User: A pair of adjacent leucines sits on a loop of bacterial large ribosomal subunit protein bL9, and a 79-residue helical minibinder is modelled against them.

Target: MKVILKQAVPKVGKAGQLVKVKPGFARNFLFPKGMAVVADKGQIRALEARNARDASKLAETLAGAQAIAAKINGKTLRMEVKVGEGGRLFGAVTSQDIADQINKEFGVNVDKKDVALLLPIKRTGKYPIEIDMHRDVTMHMNVAVVDPTAEVVAEEEPAEAPAVAEAPEDEAVTEEA

Starting binder: SEVEELRREMRYELFKKYSEAPERVLERFWRRALRAGRREQRSEGYTDAQMLYAAYIAFYKYYRQWERREERRGGGPRQ

The two are predicted to dock like this:
């Protein structure tokens, strides 16, 4: 008897798999527990249609993530903020703020859930982040949190990487993401 | 210090957010992540605060890899 599993069954198969089983096993174990359904022609067609739809959606999602990566990966996102005493923000830069700025600046559609940021950024500076939209596509960005009303004298933007012979100073000099 | 406060807050939020994983797994990932962040700090010249944000990125990668392995174990027999 052919059945389609609704969940993983040890020694039998995985969820969504078409398998042959003894009729007694199906009737007395799989069906009563809701673990499988009879694989008639209608059920097989429904399974194939679902698999085709899921595969198509996965491919579209991957292509979408790759298109966004082409626009944003390795870029530096400029976040203009207002700071108080000691360079501490009056608020914080959250994943929502970062997603909104990415979408505004690059014309893409990133969700705040896709931004790998654990805690809001509470100080000016350059912070590495990741955008994780798809398991096979990871994007890296830097967030430059700046106060445009303060004199920006602490950090000259490097045009290129410094020479290797140069000793590191207290601050990082980075050109790319 | 302020950086020490940030480190403690990050650890607390990580263990809270990823509490589905055993605590000793999270400890291992966080320790490893801090090492990775310090390596990047030396090569990229991060401040201590920036290093902690880099460490979280490393932790997130370790956690995702662990999560995928756990899904495979729960999802089917080993071959």
């Amino acid at each position: 008897m052919k059945v389609i599993l609704k969940q993983a069954v040890p020694k039998v198969g995985k969820a969504g798999q078409l398998v042959k089983v003894k009729p007694g096993f199906a009737r007395n174990f799989l069906f009563p527990k809701g673990m499988a359904v009879v694989a008639d022609k209608g059920q097989i067609r429904a399974l194939e249609a679902r698999n085709a739809r899921d595969a198509s959606k996965l491919a579209e999602t991957l292509a979408g993530a790759q298109a966004i990566a082409a626009k944003i990966n390795g870029k530096t996102l400029r976040m203009e903020v207002k700071v108080g005493e000691g360079g501490r923000l009056f608020g914080a830069v959250t994943s929502q703020d970062i997603a909104d700025q990415i979408n505004k600046e690059f014309g893409v559609n990133v969700d705040k859930k896709d931004v790998a940021l654990l805690l809001p950024i509470k100080r000016t500076g350059k912070y590495p982040i990741e955008i994780d939209m798809h398991r096979d596509v990871t994007m890296h960005m830097n967030v430059a949190v700046v106060d445009p009303t303060a004199e920006v004298v602490a950090e000259e933007e490097p045009a290129e990487a410094p020479a290797v012979a140069e000793a590191p100073e207290d601050e990082a000099v980075t050109e790319e993401a | 210090s302020e950086v020490e406060e940030l480190r403690r807050e990050m650890r607390y939020e990580l263990f809270k957010k990823y509490s589905e994983a055993p605590e000793r797994v999270l400890e291992r990932f966080w320790r490893r992540a801090l090492r990775a962040g310090r390596r990047e700090q030396r090569s990229e010249g991060y401040t201590d605060a920036q290093m902690l944000y880099a460490a979280y990125i490393a932790f997130y990668k370790y956690y995702r890899q662990w999560e995928r392995r756990e899904e495979r174990r729960g999802g089917g027999p080993r071959q």

How do the two meet?

Advisor: Binder helix 1 lies against those leucines, Leu118 and Leu119, while helix 3 covers the same loop and the target strand from Lys126 to Asp132. All structures and outcomes here come from computational prediction and scoring of the interface, and none has been confirmed by experiment. Each variant is compared with the baseline, the best design so far.

User: Binder Tyr53, on helix 3, rests against target Leu117, Ile121 and Tyr127 and hydrogen-bonds to the backbone of Leu119 and Pro120. What does Y53I do?

Advisor: Predicted binding is far weaker, and no reliable pose emerges. Isoleucine is hydrophobic too, but it lacks the hydroxyl and probably cannot fill the ring's space.

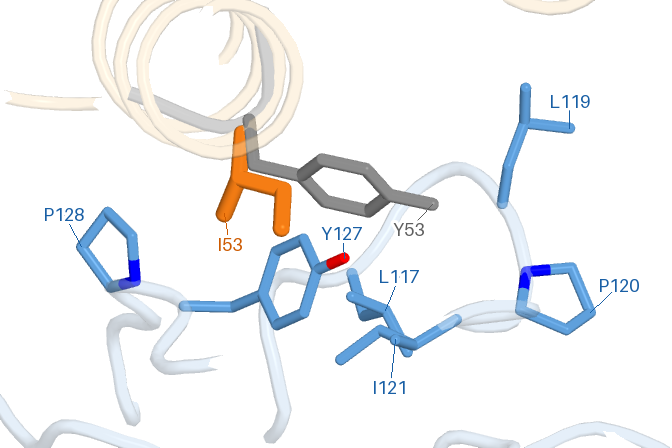
Y53I overlaid on the baseline pose, with the old side chain gray, the new one orange, and target residues including Leu117, Ile121 and Tyr127 blue. Here and below, any dashes link polar atoms that lie close in one sampled model; the description keeps to bonds found in a majority of the models.

User: Next door, binder Ala54 only grazes target Pro128. What about A54L?

Advisor: It is predicted to be strongly deleterious. Leucine does contact Pro128, but the binder shifts and its Ile57 loses that proline. The added bulk may disturb a close fit between helix and strand.

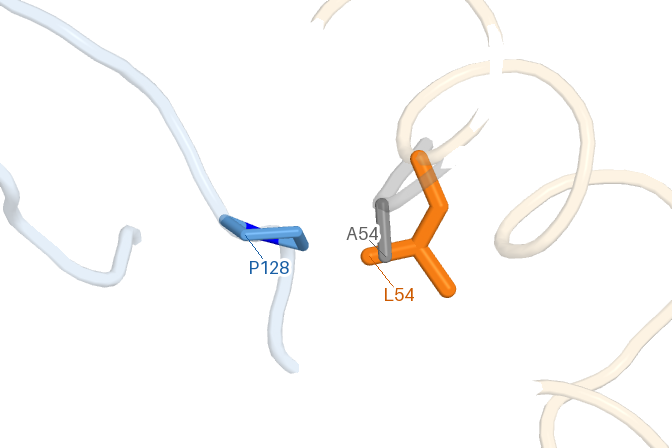
A54L beside target Pro128.

User: On helix 1, binder Glu13 lies against target Leu118 and Leu119. How does E13D fare?

Advisor: It is far inferior by the score, and the binder cannot be placed with confidence. Aspartate keeps the charge but is one methylene shorter, which suggests that reaching the leucines matters.

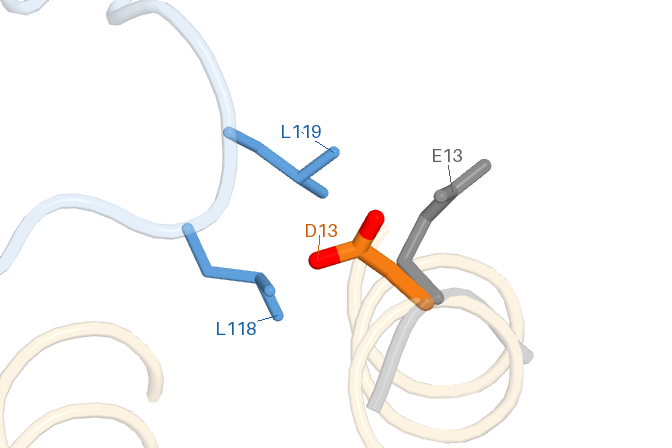
E13D overlaid on the baseline pose, with target Leu118 and Leu119.

User: Binder Tyr56, on helix 3, covers target Ala116, Leu117 and Leu118. And Y56K?

Advisor: Predicted binding is weaker. Lysine still touches both leucines and hydrogen-bonds to the Ala116 backbone, but the pose moves, and binder Met10, Glu13 and Tyr60 each lose a contact with the loop. The broad ring probably seats the binder better than a flexible chain.

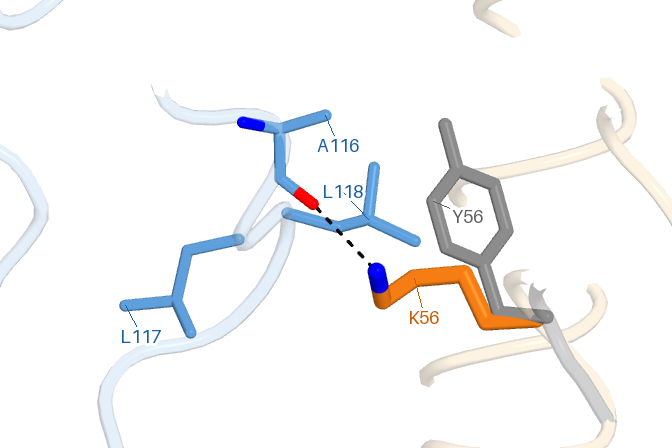
Y56K with target Ala116, Leu117 and Leu118.

User: A turn further on, binder Tyr60 touches target Ala116 and hydrogen-bonds to Asp132. What happens with Y60V?

Advisor: The calculation strongly disfavors it. Valine makes no lasting target contact. In the altered pose, binder Tyr56 gains a hydrogen bond to the Ala116 backbone but loses target Leu117. Valine seems too short and nonpolar to engage Asp132.

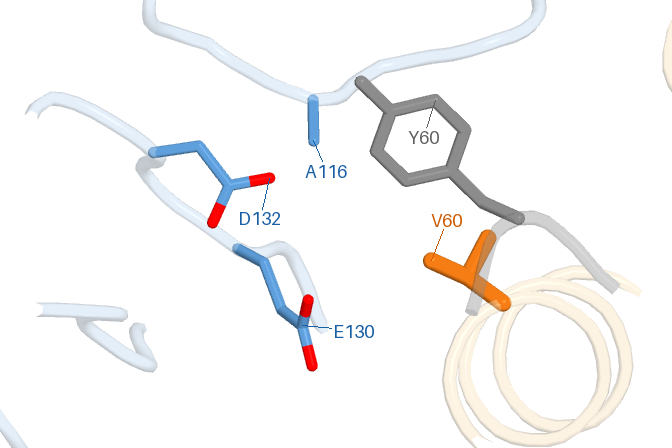
Y60V with target Ala116, Glu130 and Asp132.

User: Back at binder Ala54, with its light touch on target Pro128, what does A54W give?

Advisor: It is predicted to be deleterious. Tryptophan lies on Pro128, but the binder moves, its Tyr46 leaves that proline, and its Glu13 and Tyr60 lose loop contacts. The penalty is milder than leucine's, so size alone is no explanation, though both seem to unsettle the fit.

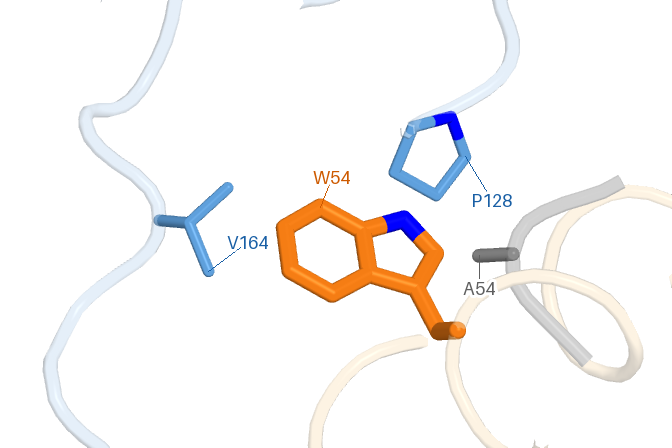
A54W with target Pro128 and Val164.

User: Binder Met10, on helix 1, nestles against target Leu118 and Leu119. How about M10T?

Advisor: Predicted binding is much weaker, with no dependable pose. Short, polar threonine is probably a poor substitute for a long nonpolar chain against leucines.

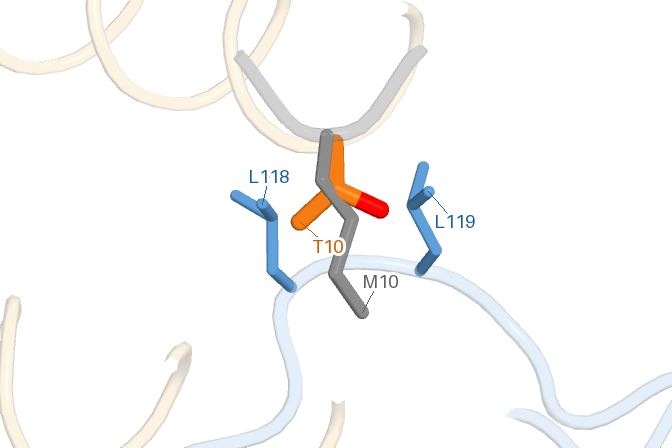
M10T overlaid on the baseline pose, with target Leu118 and Leu119.

User: What if binder Tyr60, the partner of target Ala116 and Asp132, takes the mutation Y60R?

Advisor: That is predicted to be beneficial, and it becomes the baseline. Arginine keeps the Ala116 contact and forms salt bridges with target Glu130 and Asp132, although binder Glu13 loses target Leu119. A long, positive side chain appears to suit this acidic patch, offering the reach valine lacks and the charge tyrosine lacks.

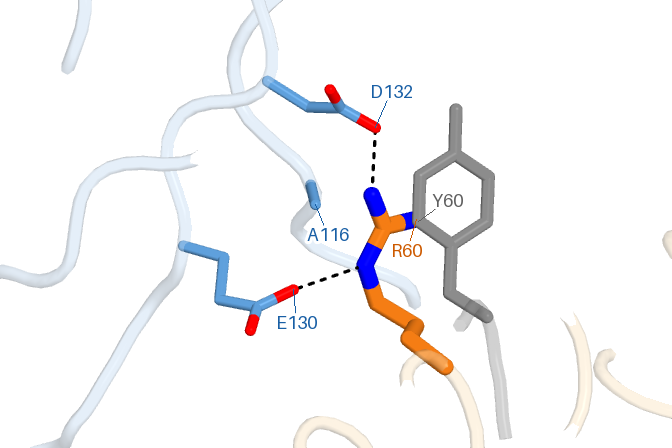
Y60R with target Ala116, Glu130 and Asp132.

User: Binder Ile57, on helix 3, sits over target Pro128, Ile129 and Glu130. What does I57K do?

Advisor: It is far inferior by the score. Lysine retains only Glu130, and the pose changes. Even with an acid nearby, this position apparently needs nonpolar packing across the strand.

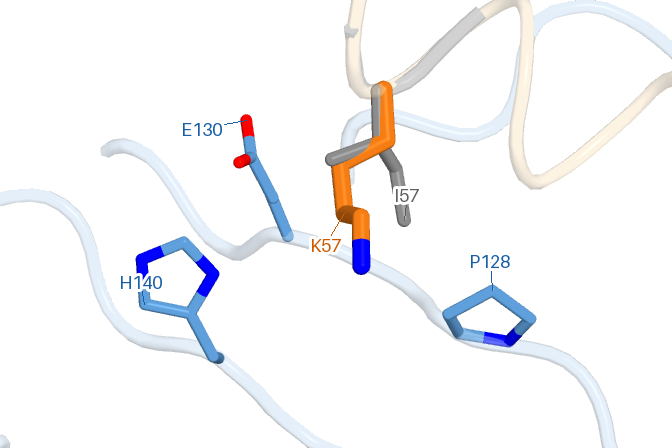
I57K with target Pro128, Glu130 and His140.

User: Binder Arg32, on helix 2, has no consistent contact with the target. And R32N?

Advisor: It is predicted to be neutral and is not carried forward. Asparagine also stays out of the interface, which likely explains the result. The pose does move, and binder Gln50 loses its hydrogen bond to the backbone of target Lys126, at no evident cost.

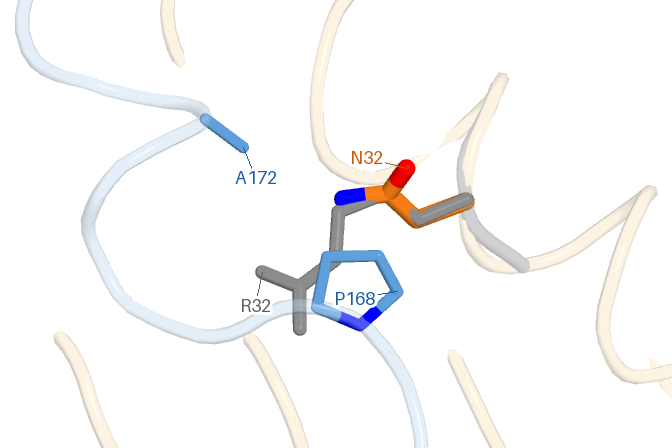
R32N with target Pro168 and Ala172.

User: Binder Glu13 now touches only target Leu118. How does E13F compare?

Advisor: Predicted binding is about the same, so glutamate stays. Phenylalanine reaches both Leu118 and Leu119, while the hydrogen bond from binder Gln50 again disappears. Taken with E13D, this suggests that position 13 needs length more than charge.

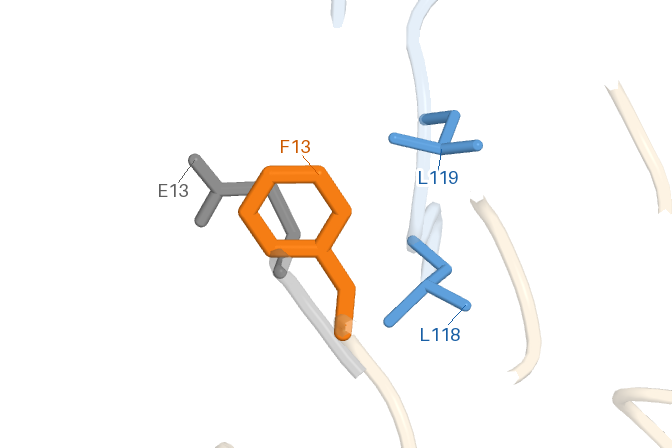
E13F with target Leu118 and Leu119.

User: Binder Gln50, on helix 3, makes that backbone hydrogen bond and leans on target Lys126 and Tyr127. What about Q50A?

Advisor: The calculation favors it, and it joins Y60R in the baseline. Alanine keeps the Tyr127 contact, and the binder resettles so that its Glu44 forms a salt bridge and a backbone hydrogen bond with target Lys126, which binder Tyr46 now touches too. The smaller side chain may let these neighbors approach.

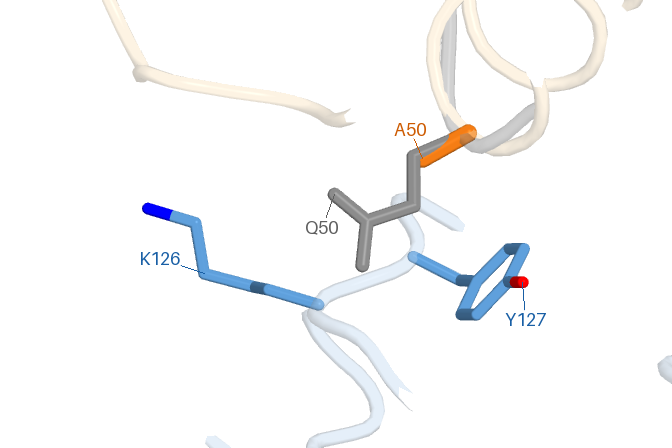
Q50A with target Lys126 and Tyr127.

User: Binder Met10 still lies on target Leu118 and Leu119. What follows from M10E?

Advisor: It is predicted to be strongly deleterious. Glutamate finds no stable contact, and helix 1 loosens: binder Glu2, Glu9 and Glu13 lose target Arg88, Leu119 and Leu118, respectively. As with threonine, the likely cause is lost hydrophobic cover for the leucines.

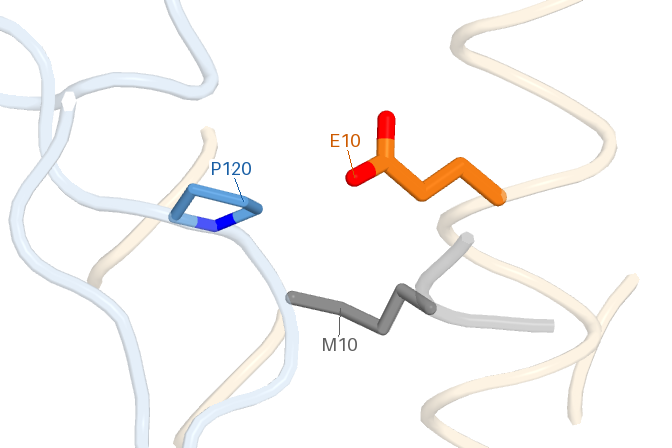
M10E with target Pro120.

User: Binder Tyr53 still contacts target Leu117, Ile121, Tyr127 and the loop backbone. How does Y53K fare?

Advisor: Predicted binding is far weaker, and the binder's placement is uncertain. Neither lysine's length nor isoleucine's hydrophobicity replaces tyrosine, so the site probably wants a ring with a polar tip, though these variants do not separate the two features.

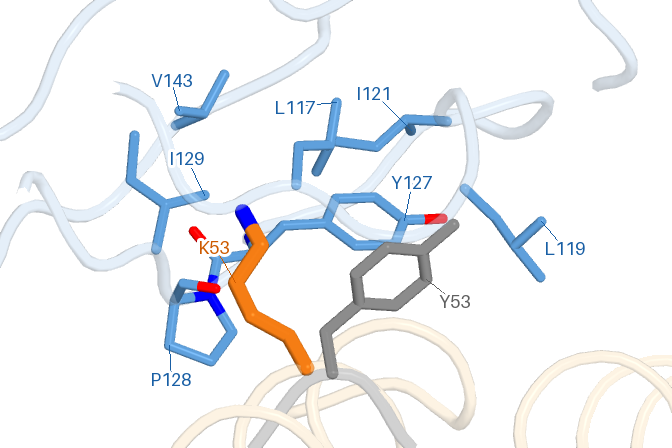
Y53K overlaid on the baseline pose, with target residues including Leu117, Ile121 and Tyr127.

User: Binder Glu2, at the start of helix 1, forms salt bridges with target Arg88 and Arg123. What does E2Q do?

Advisor: It is about level by the score, and the baseline is unchanged. The pose shifts, and glutamine loses Arg88 but touches and hydrogen-bonds to Arg123. A neutral polar contact seems sufficient here.

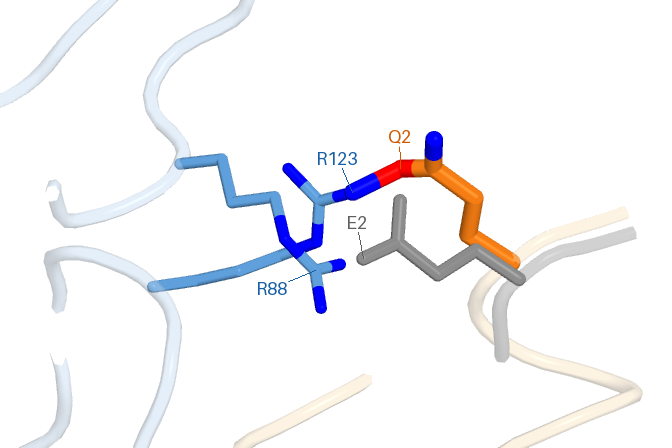
E2Q with target Arg88 and Arg123.

User: Which design is best overall?

Advisor: It is Q50A/Y60R, which is far superior to the start by the score and has a confidently predicted interface.

Its sequence: SEVEELRREMRYELFKKYSEAPERVLERFWRRALRAGRREQRSEGYTDAAMLYAAYIAFRKYYRQWERREERRGGGPRQ

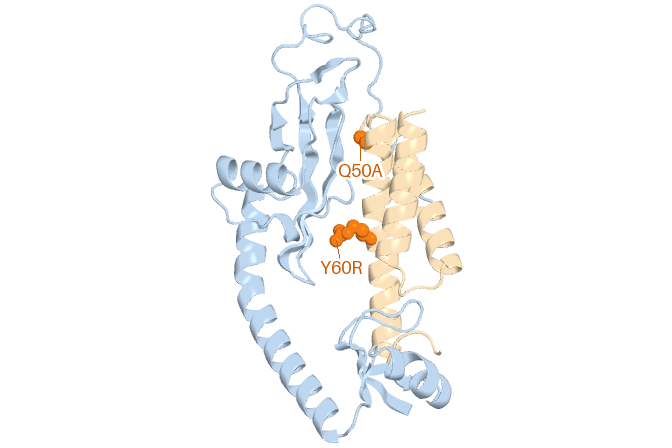
The final complex, with the target pale blue, the binder pale orange, and the Q50A/Y60R side chains as orange spheres.

User: What does this target want from a binder?

Advisor: The predictions favor a hydrophobic center with complementary charges around it. On the binder, Tyr53 fits among target Leu117, Ile121 and Tyr127 while bonding to the loop backbone. Met10 and Tyr56 cover the loop's leucines, and Ile57 covers the strand around Pro128. Position 13 needs enough length to reach target Leu118, and either glutamate or phenylalanine serves.

Around that center, the calculation prefers arginine at binder position 60, which joins Arg64 opposite target Glu130 and Asp132. It also prefers alanine at 50 and 54, where small side chains seem to permit a close approach. Binder positions 2 and 32 tolerate the polar replacements tried.

The predictions argue against lysine at binder positions 53, 56 or 57, isoleucine at 53, polar or charged residues at 10, short side chains at 13 or 60, and bulk at 54.